# Shaping a minibinder for a clostridial DUF3846 protein

The target, a DUF3846 domain-containing protein from Clostridia: MIVLKKEPGKDPVLTDIDNTLEAFQKNVGGYIETVTLTEELMIVCNEEGRIQSLPYNCTVMNADFYGTILIAGIDGDEFTDVPTTTAKFFSKLVQVKGNE

The starting binder, 84 residues long: HIPPEGEYAFRFRNFEEARQAFRELERLLEDLLREVPEDDEEEIEGIIEGFLMVARVLYYRFRRRGDEEGIRLYEEAVERIENR

Co-folded model of the target and the binder:
Amino acid sequence: MIVLKKEPGKDPVLTDIDNTLEAFQKNVGGYIETVTLTEELMIVCNEEGRIQSLPYNCTVMNADFYGTILIAGIDGDEFTDVPTTTAKFFSKLVQVKGNE
Amino acid sequence: HIPPEGEYAFRFRNFEEARQAFRELERLLEDLLREVPEDDEEEIEGIIEGFLMVARVLYYRFRRRGDEEGIRLYEEAVERIENR
Repeated sequence: MIVLKKEPGKDPVLTDIDNTLEAFQKNVGGYIETVTLTEELMIVCNEEGRIQSLPYNCTVMNADFYGTILIAGIDGDEFTDVPTTTAKFFSKLVQVKGNE
Repeated sequence: HIPPEGEYAFRFRNFEEARQAFRELERLLEDLLREVPEDDEEEIEGIIEGFLMVARVLYYRFRRRGDEEGIRLYEEAVERIENR
């Protein structure tokens, strides 16, 4: 599945990962937490990123994120591809202030 | 179905913070549209779609909270997109 992966200090990149809990956990570096970004999109992040002193990554609409995050599509209870046509907008949205 | 506000990434303490976030979304939209060739319709539509996906979340918050100025910000932005 295609997700938008944003690592601390790096530009966001469309990344192909397995649609499995293990792949999400591996990419965020621990147990996952999901946060609703829009009706169709979720941010997947480390559930203890702030507590585990993971590096600051980015701020999205006044919410701070630590460690690597993934933006994924959601269809019912299943993760799906991030719409790649919207990736330029969301890449800019997650790249605010922490990357330069 | 609109999820409860507490499920969204957004953490706004007052009307002004939410309105400022909306204006920042508008700035992102304008900057991206300026960077893209005017004849690249697919890219333009994708940028606008991404903006509207997030802008609707703020619009639902403005409506739920009775922020009439926030509602106007959204409605004017949509009108500008439709008339571009």

The site includes a target strand from Glu33 to Thr38, a loop carrying Met61 and Asn62, and a helical stretch from Thr85 to Leu93. The binder lays its opening loop along the strand and past Met61, while its first two helices meet the helical stretch.

All structures and outcomes here come from computer prediction, and none is measured. Each variant is built on and compared with the incumbent, the best design so far, initially the starting binder. Changes always refer to the binder, as do residues not marked as the target's.

## Around the target's helix and strand

Q: Leu28 rests on target Lys92 and Leu93, while Val78, in the third helix, has no lasting contact. What is the net effect of L28M with V78L?

A: No net effect is predicted. Met28 keeps the same partners, suggesting that another flexible hydrophobic side chain can do this job.

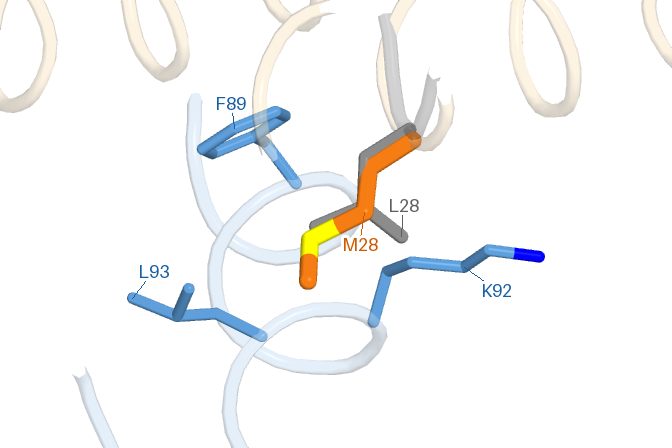
L28M beside target Phe89, Lys92 and Leu93, with the old side chain gray, the new one orange and target residues blue. Here and below, any dashes link polar atoms that lie close in one sampled model; the discussion ignores those that don't recur across predictions.

Q: Tyr8 lies along target Thr36, Leu37 and Thr38, and Glu49, in the second helix, meets target Thr86. Is Y8W with E49Y an upgrade?

A: More of a sidegrade, as modelled, so the incumbent stays. Trp8 also reaches target Glu39, and Tyr49 retains target Thr86. Both positions seem to have room for a large ring.

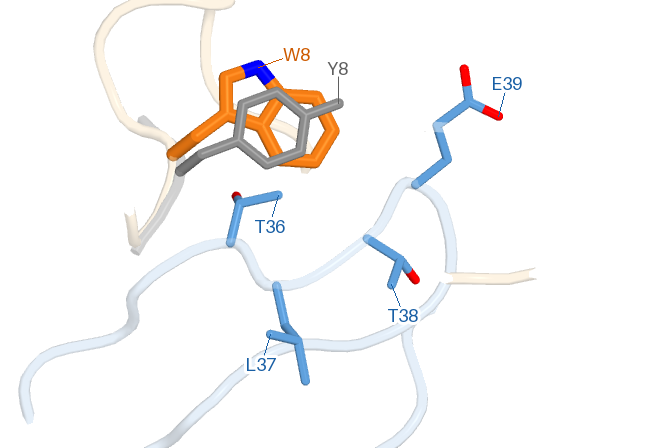
Y8W beside target Thr36 through Glu39.

Q: Met53 nestles among target Thr38, Glu40, Leu41 and Phe90, and Arg56 forms a salt bridge with that glutamate. Would M53V with R56E raise or lower binding?

A: Lower it sharply, by prediction. Val53 holds only target Thr38, and the bridge disappears. Valine is probably too short, and Glu56 may repel target Glu40, but their shares cannot be separated.

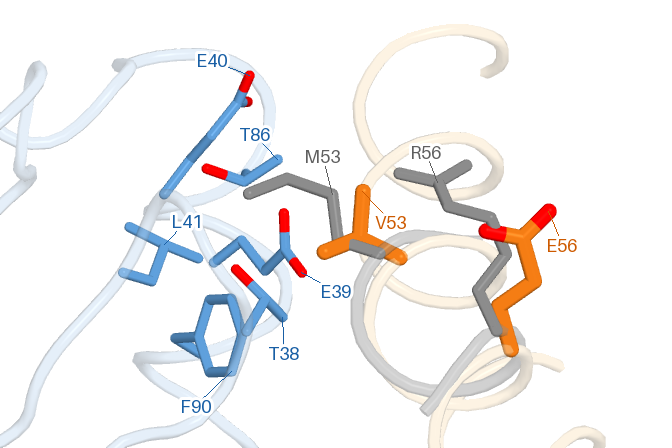
M53V and R56E near target Thr38, Glu40, Leu41 and Phe90.

Q: Leu28 contacts target Lys92 and Leu93, while Gly50 grazes target Thr86, Phe89 and Phe90. In your opinion, does L28Q with G50M push affinity up or down?

A: Far down, in the prediction. No reliable bound arrangement emerges, so new contacts cannot be read. Plausibly, methionine crowds a spot where glycine lets the helices approach closely, though polar Gln28 may contribute.

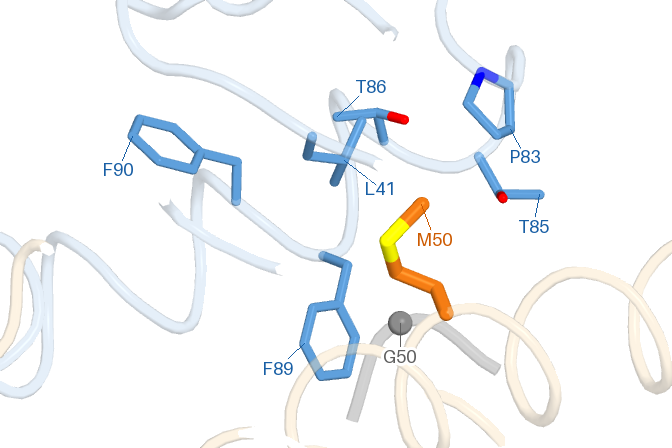
G50M near target Thr86, Phe89 and Phe90.

Q: Ala9 shares a backbone hydrogen bond with target Thr36, and Leu29 brushes target Phe89. Does A9L with L29R improve complementarity?

A: No, computed binding is about unchanged. Leu9 reaches target Val35, Ala63 and Phe65, but both it and Glu7 lose their backbone bonds to target Thr36. New packing may merely offset lost pairing.

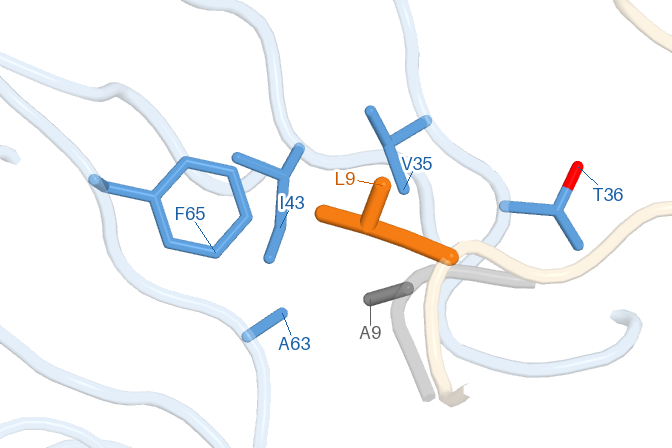
A9L near target Val35, Thr36, Ala63 and Phe65.

Q: Leu28 leans on target Lys92 and Leu93, and Phe51 on target Phe89. Suppose L28I and F51I are introduced. What happens to binding?

A: Little change is expected. Both isoleucines keep those partners, and Ile28 adds target Phe89. Hydrophobic character seems to suffice, without a ring at position 51.

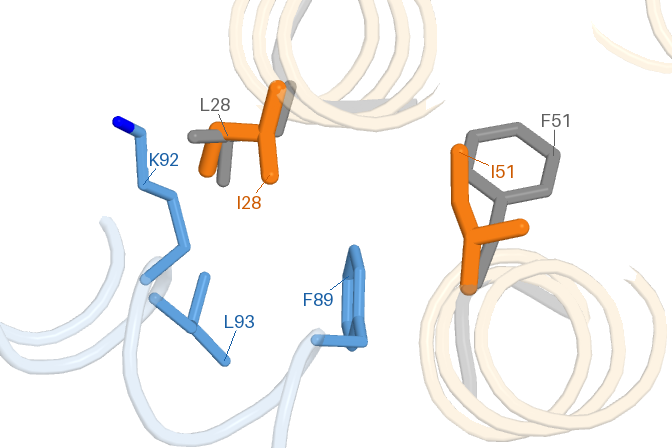
L28I and F51I beside target Phe89, Lys92 and Leu93.

Q: Phe10 sits against target Met61, and Leu32, in the first helix, against target Lys88, Phe89 and Lys92. What is the net effect of F10N with L32K?

A: A large net loss in predicted binding. Asn10 disengages, the binder shifts, and backbone pairing with target Thr36 breaks. Lys32 hydrogen-bonds to target Ser91 but retains only target Lys92 of its former partners. Lost hydrophobic packing at either position could be responsible.

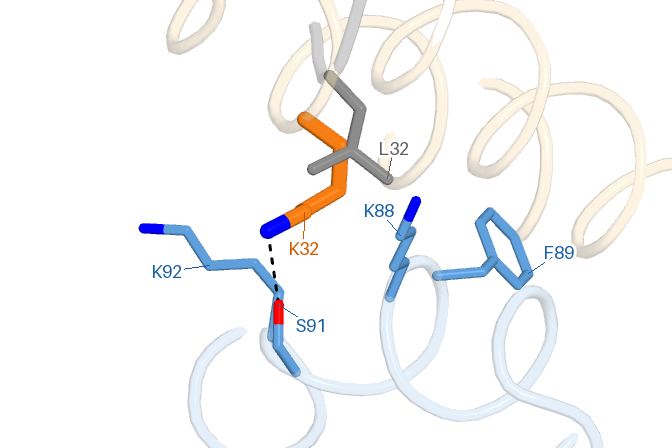
L32K near target Lys88, Phe89, Ser91 and Lys92.

Q: Tyr8 covers target Thr36 through Thr38, and Leu32 touches target Lys88, Phe89 and Lys92. Is Y8N with L32K an upgrade?

A: No, a steep predicted downgrade. Asn8 finds no stable partner, Lys32 keeps only target Lys92, and the binder moves again. A positive charge beside two target lysines is a likely liability, though L32K never appears alone.

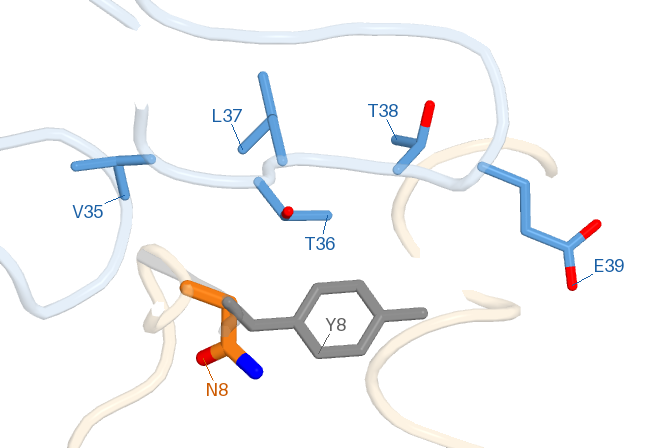
Y8N beside target Val35 through Glu39.

Q: Phe12 lies on target Met61 and Asn62, and Leu29 skims target Phe89. Would F12M with L29I raise or lower binding?

A: Neither, according to the prediction. Both new residues lack lasting contacts, which suggests that this incumbent can spare the packing of Phe12.

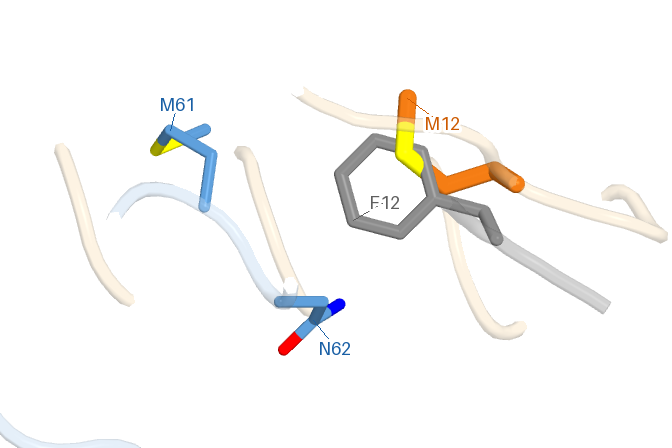
F12M near target Met61 and Asn62.

Q: Leu28 meets target Lys92 and Leu93, and Val57, in the second helix, meets target Thr38. Would you say L28Q with V57P pushes affinity up or down?

A: Down, as computed. Both keep their partners and Gln28 adds target Phe89, so those contacts do not explain the loss. Proline may strain the helix, or glutamine may sit poorly among hydrophobic neighbours.

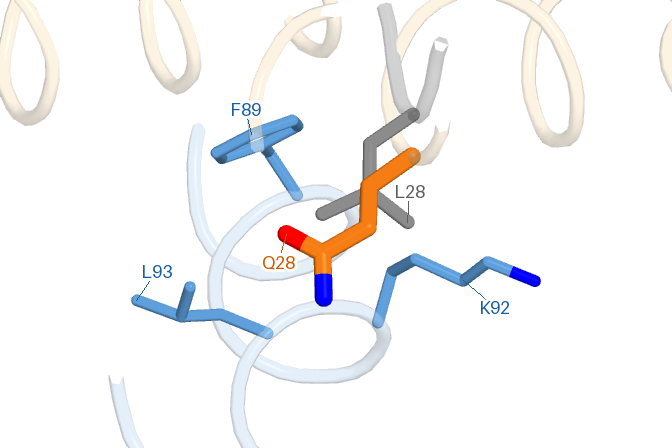
L28Q beside target Phe89, Lys92 and Leu93.

## Near target Thr86 and Met61

Q: His1 grazes target Glu39, and Glu49 rests on target Thr86. Does H1Q with E49R improve complementarity?

A: Yes, predicted binding improves, and this variant becomes the incumbent. Gln1 has no steady partner, while Arg49 spans target Pro83 and Thr86. Arginine's reach and flat tip offer a plausible explanation, although the two changes are not tested separately.

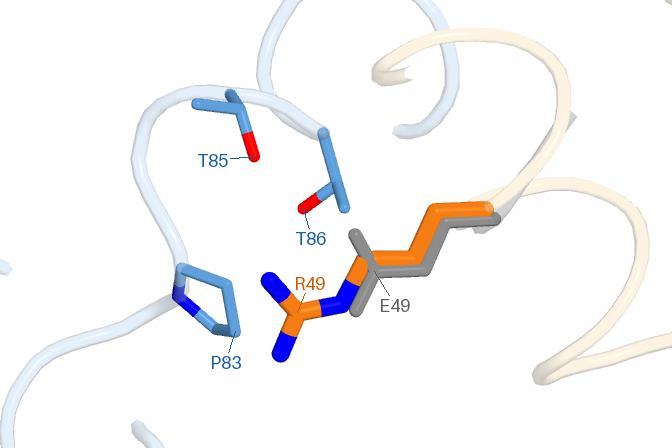
E49R near target Pro83, Thr85 and Thr86.

Q: Glu26, in the first helix, makes no lasting contact, and Leu58, in the second, touches target Met61. Suppose E26T and L58Y are introduced. What happens to binding?

A: It is expected to improve, and both changes join the incumbent. Thr26 remains unengaged, Tyr58 lies on target Met61, and Ala9 now contacts target Leu37 and Met61. Aromatic rings often pair well with methionine, which may help here, but the gain belongs to the changes together.

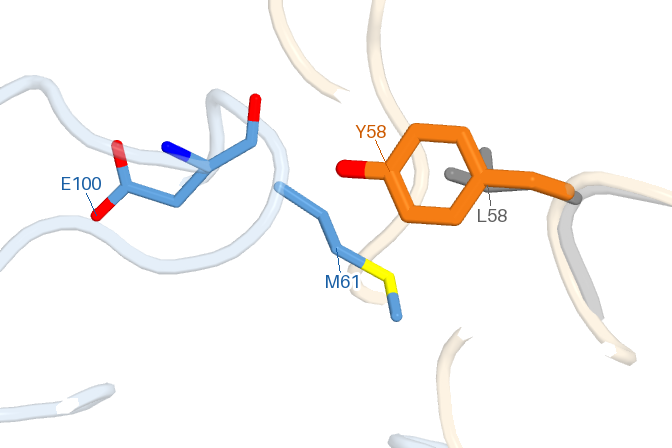
L58Y near target Met61 and Glu100.

Q: Glu35 has no stable partner in this incumbent, and Gly46, in the second helix, just reaches target Thr85 and Thr86. What is the net effect of E35D with G46M?

A: A large net loss is predicted. Met46 presses on target Thr85, while Arg49 loses target Thr86 and Leu32 loses target Lys88. The added bulk may wedge the helices apart.

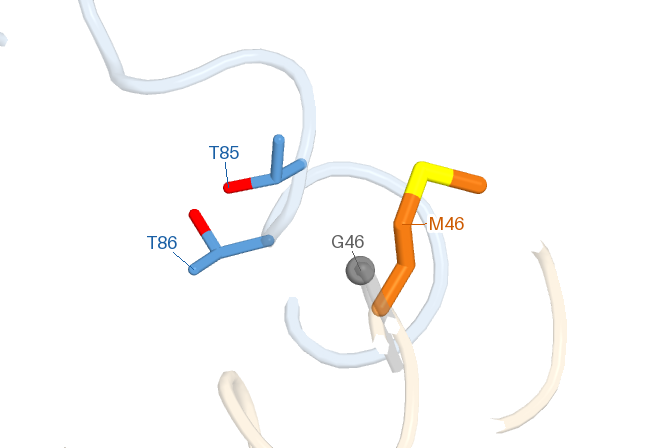
G46M beside target Thr85 and Thr86.

Q: Arg11 makes backbone hydrogen bonds with target Met61 and Asn62 and touches target Ala63; Phe12 rests on the first two. Is R11Q with F12N an upgrade?

A: No, a downgrade in modelled binding. Neither replacement holds on to the target, and Ala9 loses its recent packing. Since F12M is tolerated earlier, losing Arg11 may matter more, though the incumbents differ.

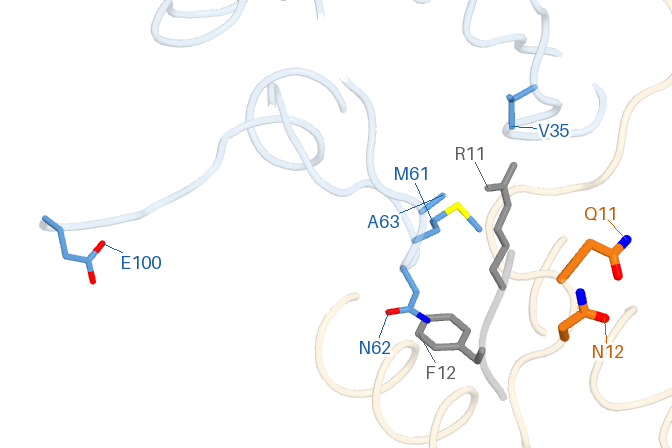
R11Q and F12N near target Met61, Asn62 and Ala63.

Q: Gly46 lightly contacts target Thr85 and Thr86, and Tyr58 leans on target Met61. Would G46Q with Y58R raise or lower binding?

A: Lower it greatly, the prediction says. Gln46 meets target Thr85, Arg58 scarcely reaches target Met61, and the binder shifts, breaking backbone pairing with target Thr36. Crowding at position 46 is again plausible, perhaps compounded by putting a charge on a hydrophobic patch.

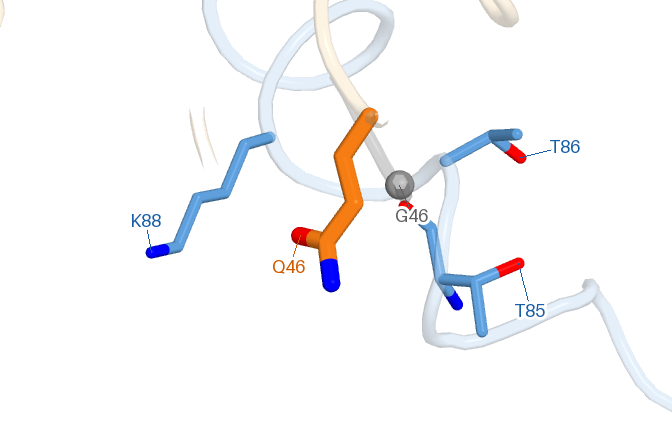
G46Q near target Thr85, Thr86 and Lys88.

## Along the binder's opening loop and second helix

Q: Glu7 pairs with the backbone of target Thr36 and sits near the like charge of target Glu33. Arg49 covers target Pro83 and Thr86. In your view, does E7R with R49Q push affinity up or down?

A: Down, as modelled. Arg7 gains a salt bridge with target Glu33, but Gln49 only brushes target Thr86. Lost packing at position 49 may outweigh the attractive new charge pair.

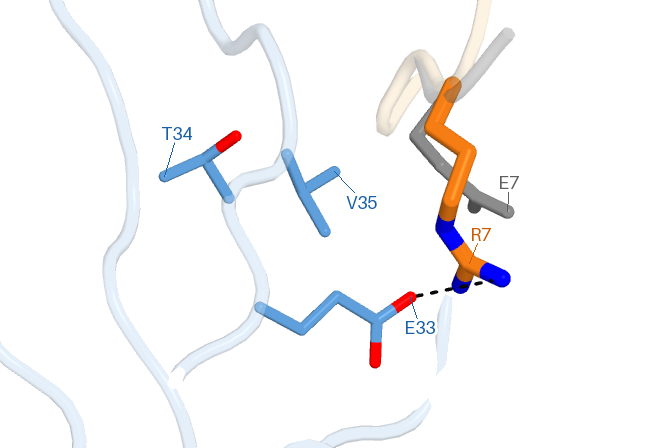
E7R beside target Glu33, Thr34 and Val35.

Q: Met53 now contacts target Glu40, Leu41 and Phe90, and Val54 contacts target Met61, Phe89 and Phe90. Does M53I with V54T improve complementarity?

A: No, computed binding worsens severely. Ile53 loses target Leu41, and Thr54 makes only glancing contacts. Like valine, isoleucine probably lacks the reach for position 53, while threonine brings a hydroxyl into hydrophobic surroundings.

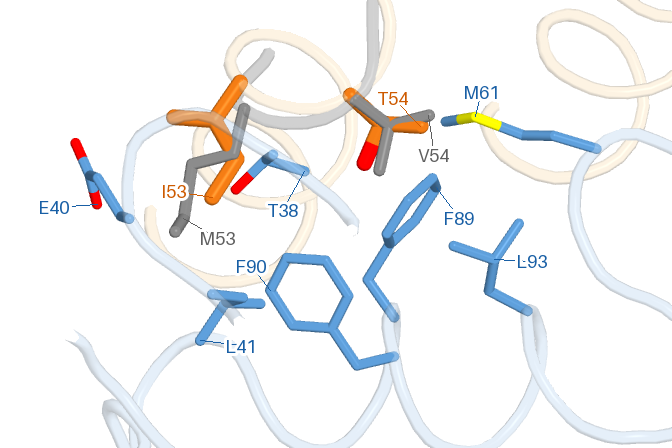
M53I and V54T near target Leu41, Met61, Phe89 and Phe90.

Q: Ile47 lies against target Lys88, and Arg49 against target Pro83 and Thr86. Suppose I47F and R49K are introduced. What happens to binding?

A: It is expected to weaken greatly. Phe47 adds target Phe89, but Val54 loses that contact and Leu32 loses target Lys88. Lys49 only skims target Thr86. The ring may displace its neighbours, and positive charge alone seems unable to reproduce arginine's packing.

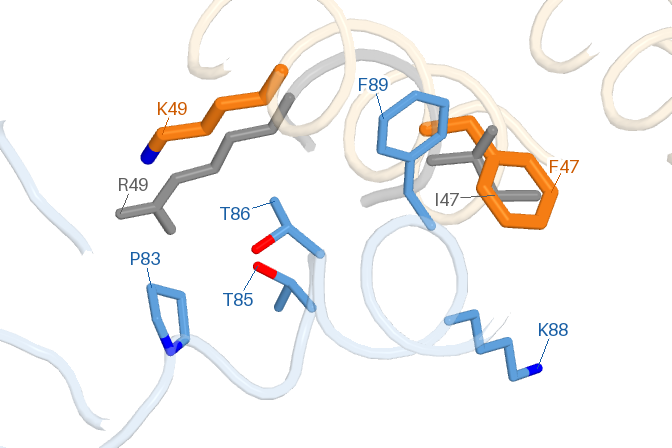
I47F and R49K near target Pro83, Thr86, Lys88 and Phe89.

Q: Phe12 contacts target Met61 and Asn62, and Phe51 contacts target Phe89. What is the net effect of F12L with F51W?

A: A net loss in predicted binding. Trp51 keeps its partner, Leu12 disengages, and Ala9 loses target Leu37 and Met61. A looser loop or an oversized ring could be responsible; because Met12 disengages harmlessly earlier, the cause remains uncertain.

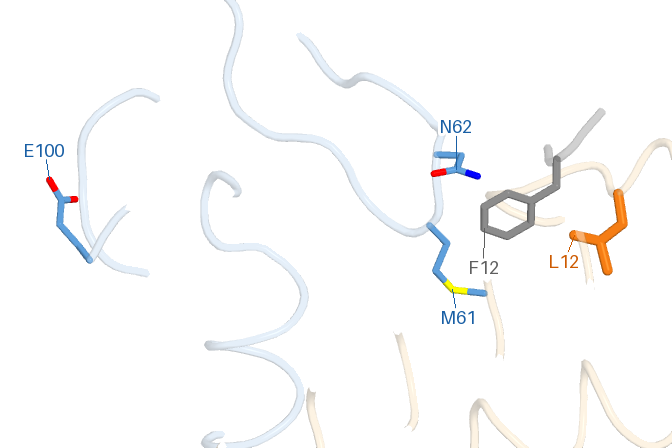
F12L near target Met61 and Asn62.

## The whole interface

The best design carries H1Q, E26T, E49R and L58Y. It is predicted to bind far better than the start, with a confidently modelled interface.

Its sequence: QIPPEGEYAFRFRNFEEARQAFRELTRLLEDLLREVPEDDEEEIEGIIRGFLMVARVYYYRFRRRGDEEGIRLYEEAVERIENR

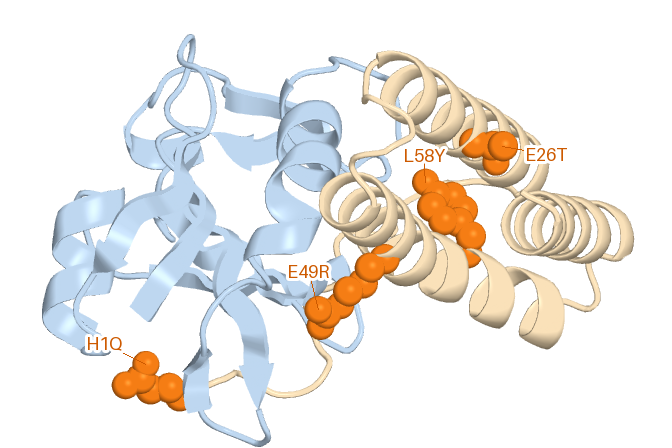
The final complex, with the target pale blue, the binder pale orange and side chains that differ from the start as orange spheres.

The predictions favor a hydrophobic centre: long, unbranched Met53 reaching target Leu41 and Phe90, nonpolar Val54 beside it, and Leu32 against target Lys88, Phe89 and Lys92. Positions 28 and 51 accept some hydrophobic alternatives. Around this centre, they favor Arg49 over target Pro83 and Thr86, Arg56 opposite target Glu40, and Tyr58 on target Met61. In the opening loop, they favor aromatic residues at positions 8 and 10, with Arg11 holding the target's Met61 loop.

Because every variant pairs two changes, these preferences are inferences. The predictions argue against bulk in place of Gly46 or Gly50, a ring at position 47, valine or isoleucine at 53, proline in the second helix, and polar or charged replacements at the hydrophobic contacts.